# Tuning a nanobody against a Vibrionaceae DUF3024 protein

The starting design is a nanobody modelled against a DUF3024 domain-containing protein from Vibrionaceae, where it lies across several strands and their neighboring loops.

Target sequence: MTFSIEEKSDYEVAIKKLLENRAERAKSNGVDLGYRFKRHSIEIFECHPSELHEAGYFEFKVAKVTFVKTKQHWNIYRITGNLKWVSYRRCPGVVALNDALTVIEQDEDRLFWGVAC

Starting design: QVQLQESGGGLVQAGGSLRLSCAASGSGFIILGMGWYRQAPGKEREFVATILGGGNPDYADSVKGRFTISRDNAKNTVYLQMNSLKPEDTAVYYCAVAVVTASGIEQFYLYWGQGTQVTVSS

The two are predicted to dock like this:
Amino acid sequence: MTFSIEEKSDYEVAIKKLLENRAERAKSNGVDLGYRFKRHSIEIFECHPSELHEAGYFEFKVAKVTFVKTKQHWNIYRITGNLKWVSYRRCPGVVALNDALTVIEQDEDRLFWGVAC
Amino acid sequence: QVQLQESGGGLVQAGGSLRLSCAASGSGFIILGMGWYRQAPGKEREFVATILGGGNPDYADSVKGRFTISRDNAKNTVYLQMNSLKPEDTAVYYCAVAVVTASGIEQFYLYWGQGTQVTVSS
């Protein structure tokens, strides 16, 4: 069960705007930004250069947003030091994807972005 | 391999302070985050504090304002400054370290220390 092609196309517009807004901060900290769709979730991550990895980088998990069809809203998750996705307490869920992405972009509590700020 | 060395536990009077340390050593990994968990007798292990990436520290509500986590990246060491200690803080405190290794670009691994006893007497 995954997003449709049409849904992905709409969501990618919003996601790319978030990534564009953060692009300069990411570059100045030596990382690239990425995302992927997984079932009804969008995962956002930083690509960190690494000589340890054959691919030349690793992915630092920033955020996950999950669409809950029965509630017609998006849950917002952050990664913890215990390597689990947990609900973001300040704002656990919102109706619009753009609002979820804004919460992640602003990072008011500074708990999402790895190299921060 | 990741090796963790914890120190700084002990016995302290209520209202006192302790500082825990956990140093990570070894090769073949990159540290993403470090933190502390605790387990009191007869209870499940619970979250205390973490620093992940360059973000702000995250604390359990029960310790916020009393405990401070900090990190020395040059030494791969995490600290937990515990102030205003209460008998309820009595537990074995475990260092936890989140890493990536060469085998995966998105696979995180969690390593645990052996634990250090903290006892707060009334």
């Amino acid at each position: 069960m995954t997003f449709s092609i049409e849904e992905k196309s709409d969501y990618e517009v919003a996601i790319k705007k978030l990534l564009e807004n953060r692009a300069e901060r990411a570059k100045s900290n030596g990382v690239d930004l990425g995302y992927r769709f997984k079932r009804h979730s969008i995962e956002i991550f930083e690509c960190h250069p690494s000589e340890l990895h054959e691919a030349g980088y690793f992915e630092f998990k920033v955020a996950k947003v999950t669409f809950v069809k029965t509630k017609q809203h998006w849950n917002i998750y952050r990664i913890t030091g215990n390597l689990k996705w947990v609900s973001y307490r300040r704002c656990p869920g919102v109706v619009a994807l753009n609002d979820a992405l804004t919460v992640i972009e602003q990072d008011e509590d500074r708990l999402f972005w790895g190299v921060a700020c | 391999q990741v090796q963790l060395q914890e120190s700084g536990g002990g016995l302290v009077q209520a209202g006192g302070s302790l500082r825990l340390s956990c140093a990570a050593s070894g090769s073949g990994f990159i540290i993403l985050g470090m933190g502390w968990y605790r387990q009191a007798p007869g209870k499940e292990r619970e979250f205390v504090a973490t620093i992940l990436g360059g973000g702000n520290p995250d604390y359990a509500d029960s310790v916020k304002g009393r405990f401070t986590i900090s990190r020395d990246n040059a030494k791969n060491t995490v600290y937990l400054q515990m102030n205003s200690l209460k008998p309820e803080d009595t537990a074995v405190y475990y260092c936890a370290v989140a890493v990536v290794t060469a085998s995966g670009i998105e696979q995180f691994y969690l390593y645990w220390g052996q634990g250090t006893q903290v006892t707060v007497s009334s």

The binder's CDR2 meets target residues around I79 and R110, CDR3 reaches H53, E59 and L83, and CDR1 rests against F58. Numbering runs sequentially along each chain, not by an antibody scheme. All structures and binding outcomes here are computed, not measured.

## 1. Positions 98 and 104

Binder A98 touches target L83, and the binder's G104 backbone hydrogen-bonds to target H53. What happens with A to S at position 98 and G to S at position 104?

Result: Predicted affinity is about the same, so the start remains the running best. S98 adds a hydrogen bond to the target's G81 backbone, while CDR2 loses backbone bonds to target R110 and G114, perhaps an even trade.

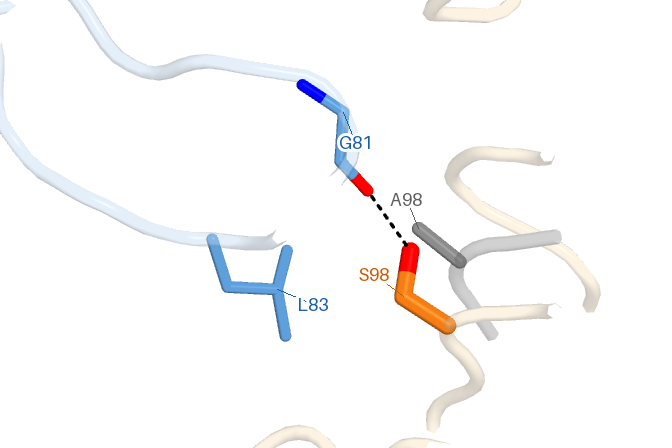
A to S at position 98, with the old side chain gray, the new one orange, and target G81 and L83 blue. Dashes in these pictures mark polar contacts in a single prediction; the text follows the consensus of the predictions, so the two can differ.

## 2. Position 54

Binder G54 shares a backbone hydrogen bond with target G114. How does G to D at position 54 fare?

Result: The variant ranks far lower, and the model cannot place it reliably. This spot may need glycine's small size or flexibility.

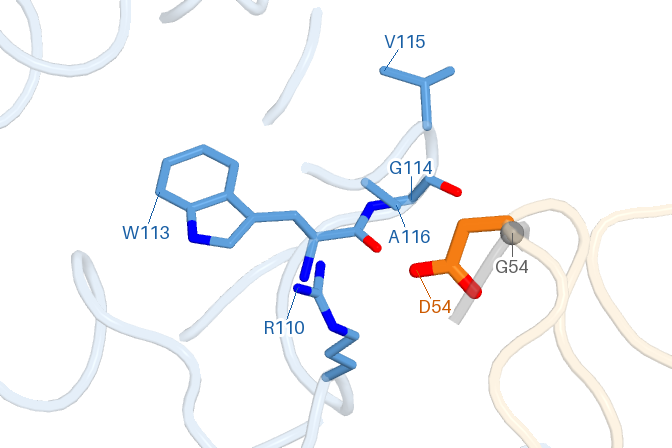
G to D at position 54, overlaid on the earlier pose near target R110, W113 and G114.

## 3. Positions 58 and 110

Binder D58 forms a salt bridge with target R78 and touches L111, while binder L110 meets target N82. What follows from D to G at position 58 and L to I at position 110?

Result: Predicted affinity decreases sharply, with no dependable pose. The missing salt bridge is a plausible cause, though either mutation could be responsible.

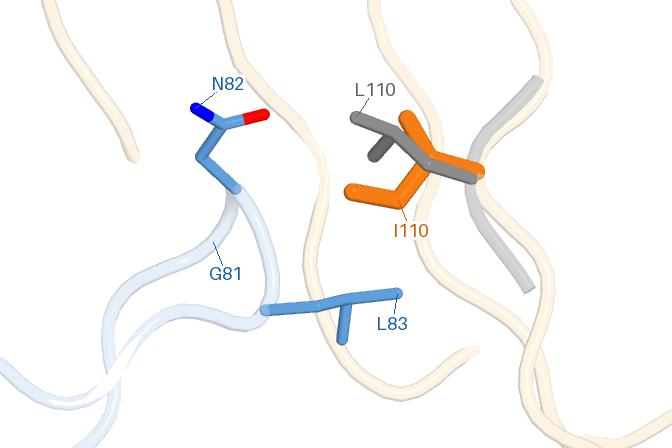
L to I at position 110, overlaid on the earlier pose near target G81, N82 and L83.

## 4. Positions 54 and 58

Binder G54 bonds to target G114, and binder D58 pairs with target R78. What about G to R at position 54 and D to I at position 58?

Result: By the model, this variant is far less likely to bind, and its placement is uncertain. Crowding at 54, lost charge pairing at 58, or both could explain it.

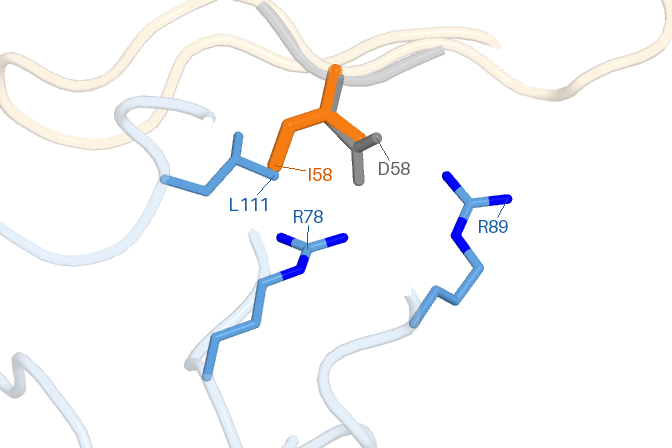
D to I at position 58, overlaid on the earlier pose near target R78, R89 and L111.

## 5. Position 56

Binder N56 lies against target R110 and hydrogen-bonds to the backbone there and at D109. What does N to E at position 56 do?

Result: It comes out far behind in the prediction, without a trustworthy pose. Glutamate's side chain cannot donate a hydrogen bond as asparagine's does, and target D109 may repel it.

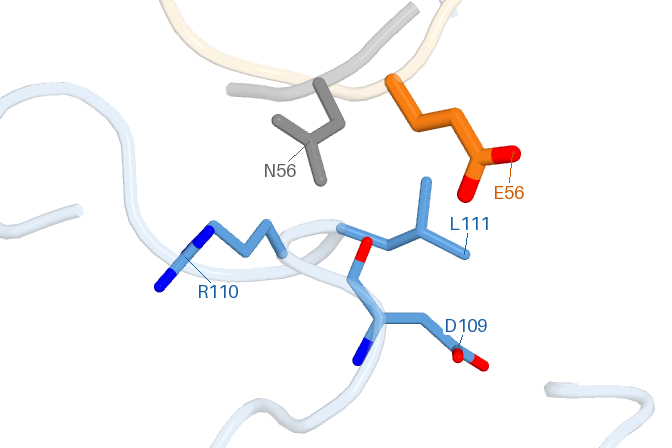
N to E at position 56, beside target D109, R110 and L111.

## 6. Position 52

Binder L52 nestles against target F60, I79 and T80. Does L to T at position 52 matter?

Result: The rank is essentially unchanged, and the start is kept. T52 retains only T80, but new contacts elsewhere with target N82 and L83 may compensate.

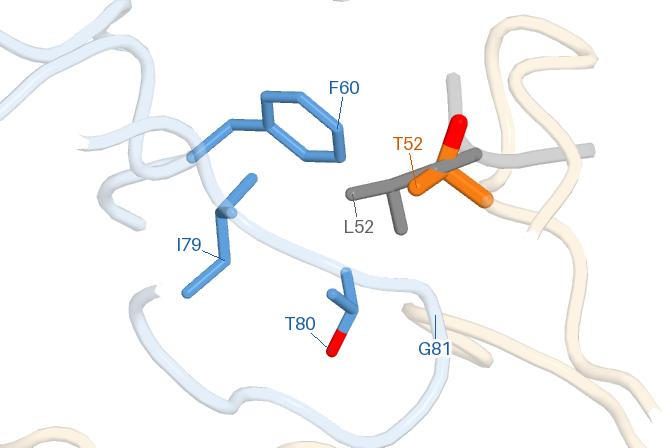
L to T at position 52, beside target F60, I79, T80 and G81.

## 7. Positions 55 and 104

Binder G55 only grazes target R110, W113 and G114, and binder G104 bonds to target H53. What comes of G to R at position 55 and G to H at position 104?

Result: Predicted affinity increases, making this the running best. R55 lies against target F60, L111 and F112 and hydrogen-bonds to the backbones of K61, I79, L111 and F112. H104 keeps the existing backbone bond. Arginine's reach and hydrogen-bond donors probably suit this site, though this variant alone cannot separate the mutations.

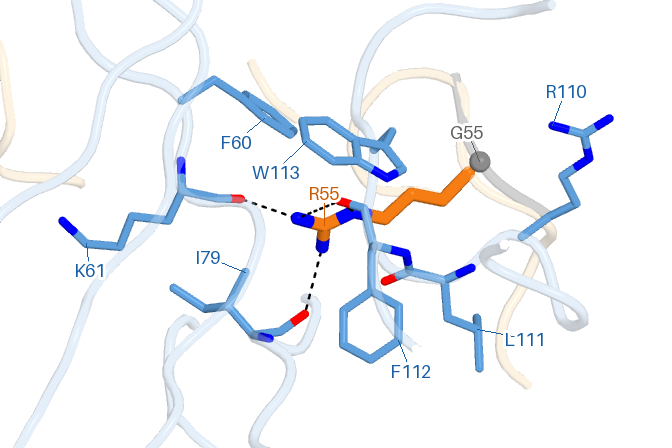
G to R at position 55, among target F60, K61, I79, L111 and F112.

## 8. Positions 106 and 109

Binder E106 forms a salt bridge with target R36, touches the like-charged E59 and bonds through its backbone to K61. Binder Y109 skims target L83. How do E to R at position 106 and Y to F at position 109 compare?

Result: The variant ranks lower. F109 still skims L83, while R106 contacts target E59 and R36, where positive charges may repel.

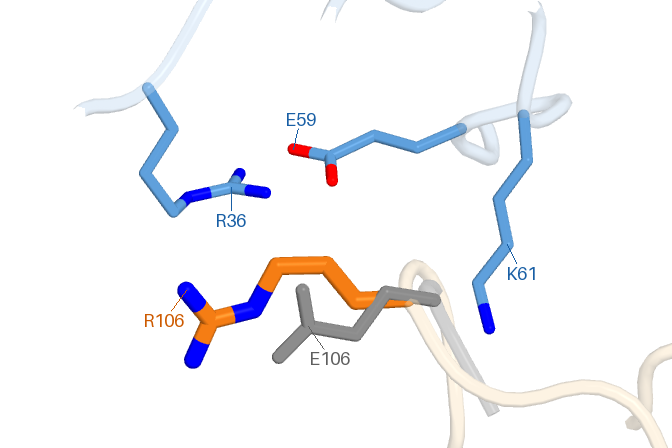
E to R at position 106, near target R36, E59 and K61.

## 9. Position 104

Binder H104 holds target H53 through a backbone hydrogen bond. What changes with H to A at position 104?

Result: Predicted affinity holds steady, and H104 stays. Alanine makes the same bond, suggesting that R55 supplies the gain in variant 7.

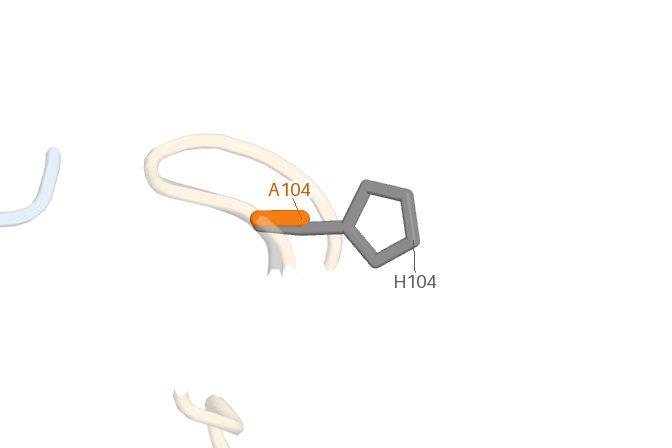
H to A at position 104, with no target residue near enough to draw.

## 10. Positions 55 and 106

Binder R55 bonds to the target backbone at K61, I79, L111 and F112, and binder E106 pairs with target R36. What about R to Y at position 55 and E to D at position 106?

Result: Predicted affinity is much lower. Y55 touches the surrounding hydrophobic residues but hydrogen-bonds only to F112. D106 loses the salt bridge yet stays near target E59. Both mutations may contribute.

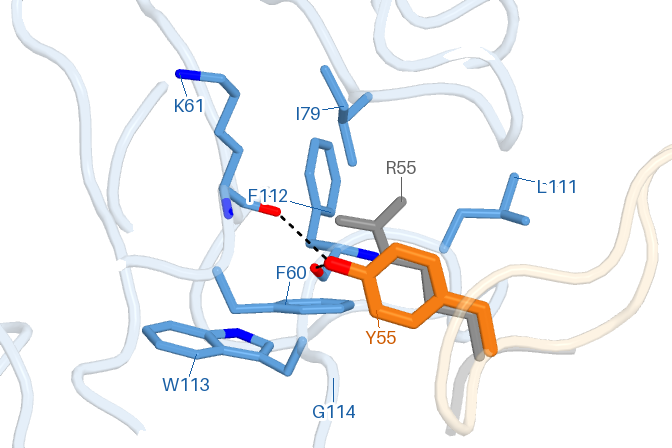
R to Y at position 55, among target F60, L111, F112 and W113.

## 11. Positions 30 and 105

Binder I30 touches target L52 and F58. Binder I105 contacts target H53, Y57 and E59, pairing backbones with E59. How do I to G at position 30 and I to N at position 105 fare?

Result: They come out far behind in the prediction. G30 hardly reaches target L52, while N105 keeps the backbone pairing and adds a bond to Y57. Lost hydrophobic contact probably outweighs that addition.

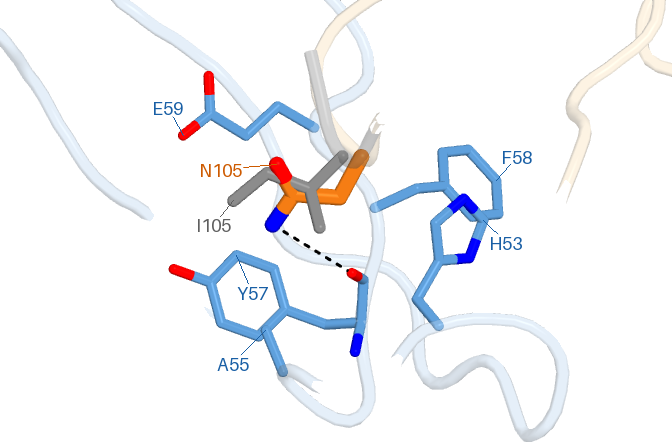
I to N at position 105, near target H53, Y57, F58 and E59.

## 12. Positions 105 and 110

Binder I105 sits against target H53, Y57 and E59, and binder L110 against target N82. What follows from I to L at position 105 and L to E at position 110?

Result: Predicted affinity decreases. L105 keeps similar contacts and adds target A55, whereas E110 nearly loses N82, which may be the costlier change.

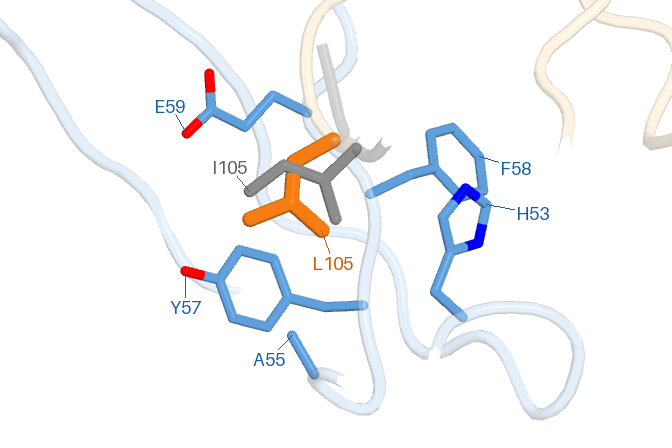
I to L at position 105, near target H53, A55, Y57 and E59.

## 13. Positions 98 and 105

Binder A98 touches target L83, and binder I105 pairs backbones with target E59. What happens with A to G at position 98 and I to P at position 105?

Result: The variant ranks far lower. G98 largely loses L83. P105 touches target H53 and F58 and keeps a backbone bond to E59, but its neighbors lose bonds to H53 and R36. Either mutation might reshape CDR3.

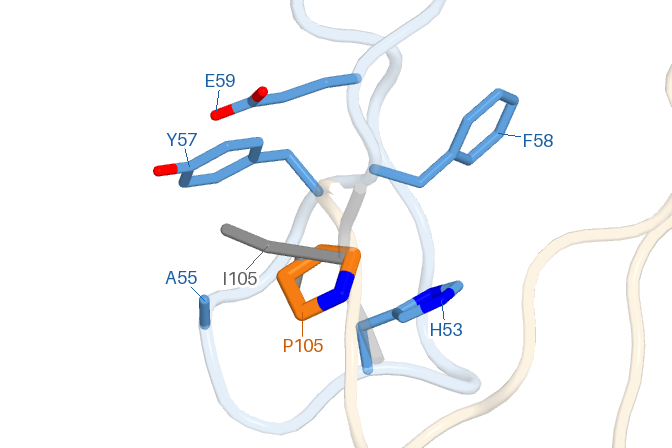
I to P at position 105, near target H53, F58 and E59.

## 14. Position 106

Binder E106 lies near both target R36, which attracts it, and E59, which repels it. What does E to P at position 106 do?

Result: It comes out ahead in the prediction and joins the running best. P106 gives up the salt bridge and settles against target H53 and F58. Nonpolar contact, a stiffer loop and relief from repulsion may all help, since E, R and D here each face a like charge.

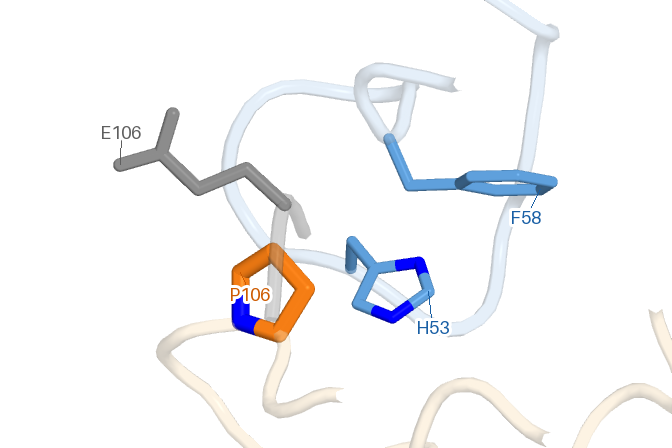
E to P at position 106, with the old binder overlaid on the new pose beside target H53 and F58.

## 15. Positions 52 and 109

Binder L52 now contacts target F60, I79 and G81, while binder Y109 brushes target L83. What about L to I at position 52 and Y to A at position 109?

Result: Predicted affinity decreases steeply. I52 trades I79 for T80, and binder R55 loses contact with target W113 and G114. Because threonine is tolerated at 52 in the starting design, the cause may instead be lost support for CDR3 from Y109.

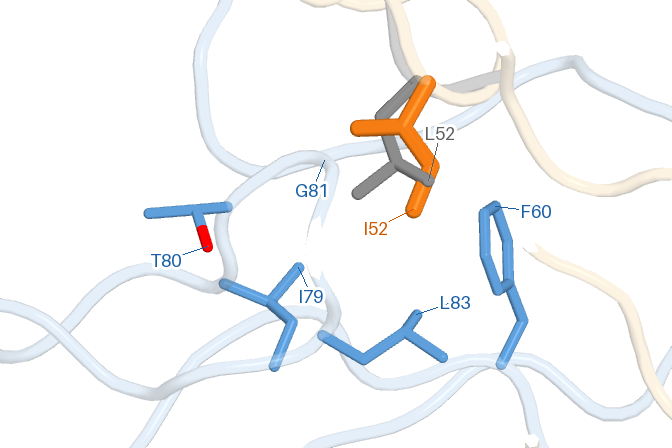
L to I at position 52, beside target F60, I79, T80 and G81.

## 16. Position 107

Binder Q107 makes no lasting contact with the target. Does Q to F at position 107 matter?

Result: The variant is much less likely to bind, by the model. F107 has no stable target contact either, and the small shifts elsewhere do not explain the drop.

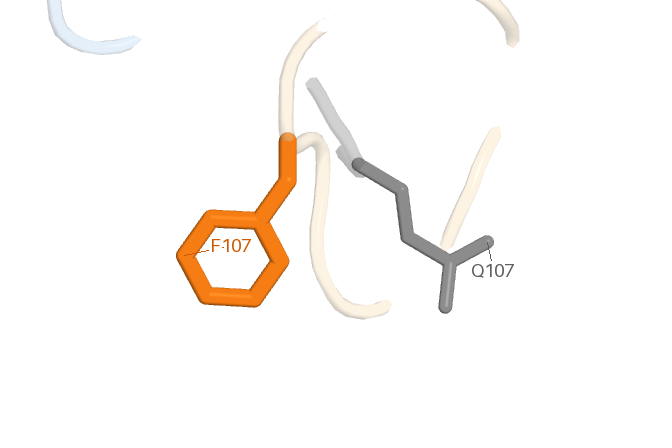
Q to F at position 107, with no target residue near enough to draw.

## 17. Positions 102 and 103

Binder A102 touches target L52, while binder S103 grazes target L52 and H53. What comes of A to G at position 102 and S to Y at position 103?

Result: Predicted affinity is higher, and both mutations enter the running best. Y103 lies against target H53 and E54 and pairs backbones with E54. G102 makes little contact, but its flexibility may help position the tyrosine.

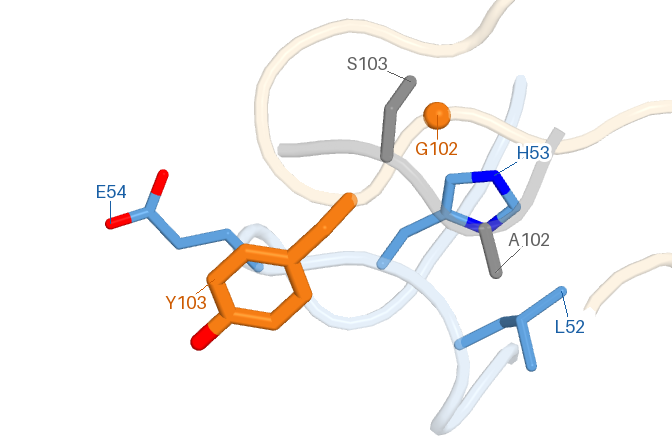
S to Y at position 103 and A to G at position 102, beside target L52, H53 and E54.

## 18. Positions 57 and 109

Binder P57 has no consistent target contact, and binder Y109 skims target L83. How do P to A at position 57 and Y to R at position 109 fare?

Result: The variant ranks lower and is not kept. Contacts are essentially unchanged and offer no explanation.

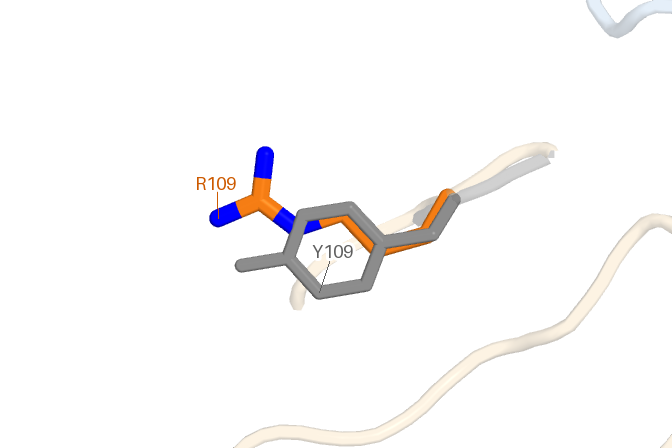
Y to R at position 109, with no target residue near enough to draw.

## The overall best design

Variant 17 is the overall best and ranks far higher than the start. It carries R55, G102, Y103, H104 and P106, and its interface is confidently predicted.

Final design: QVQLQESGGGLVQAGGSLRLSCAASGSGFIILGMGWYRQAPGKEREFVATILGGRNPDYADSVKGRFTISRDNAKNTVYLQMNSLKPEDTAVYYCAVAVVTGYHIPQFYLYWGQGTQVTVSS

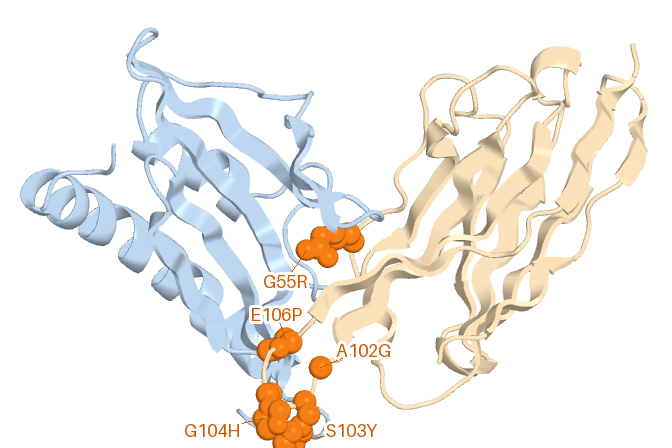
The final complex, with the target pale blue, the binder pale orange, and side chains that differ from the start as orange spheres.

## What this target wants

In CDR2, the predictions favor arginine at 55, donating hydrogen bonds to the target backbone around L111 and F112. Nearby, they favor keeping glycine at 54, asparagine at 56 and probably an acid at 58 facing target R78.

In CDR3, they favor proline at 106 against target H53 and F58, and glycine with tyrosine at 102 and 103 beside target H53 and E54. Position 104 tolerates several side chains. Nonpolar residues at binder positions 30, 105 and 110, and a small side chain at 98, appear worth keeping, though that evidence comes from paired mutations.

The predictions disfavor acids at binder positions 54 and 56, and charged side chains at 106 trail proline. They also counsel against phenylalanine at 107 and suggest caution in replacing binder Y109, even though both positions have little contact with the target.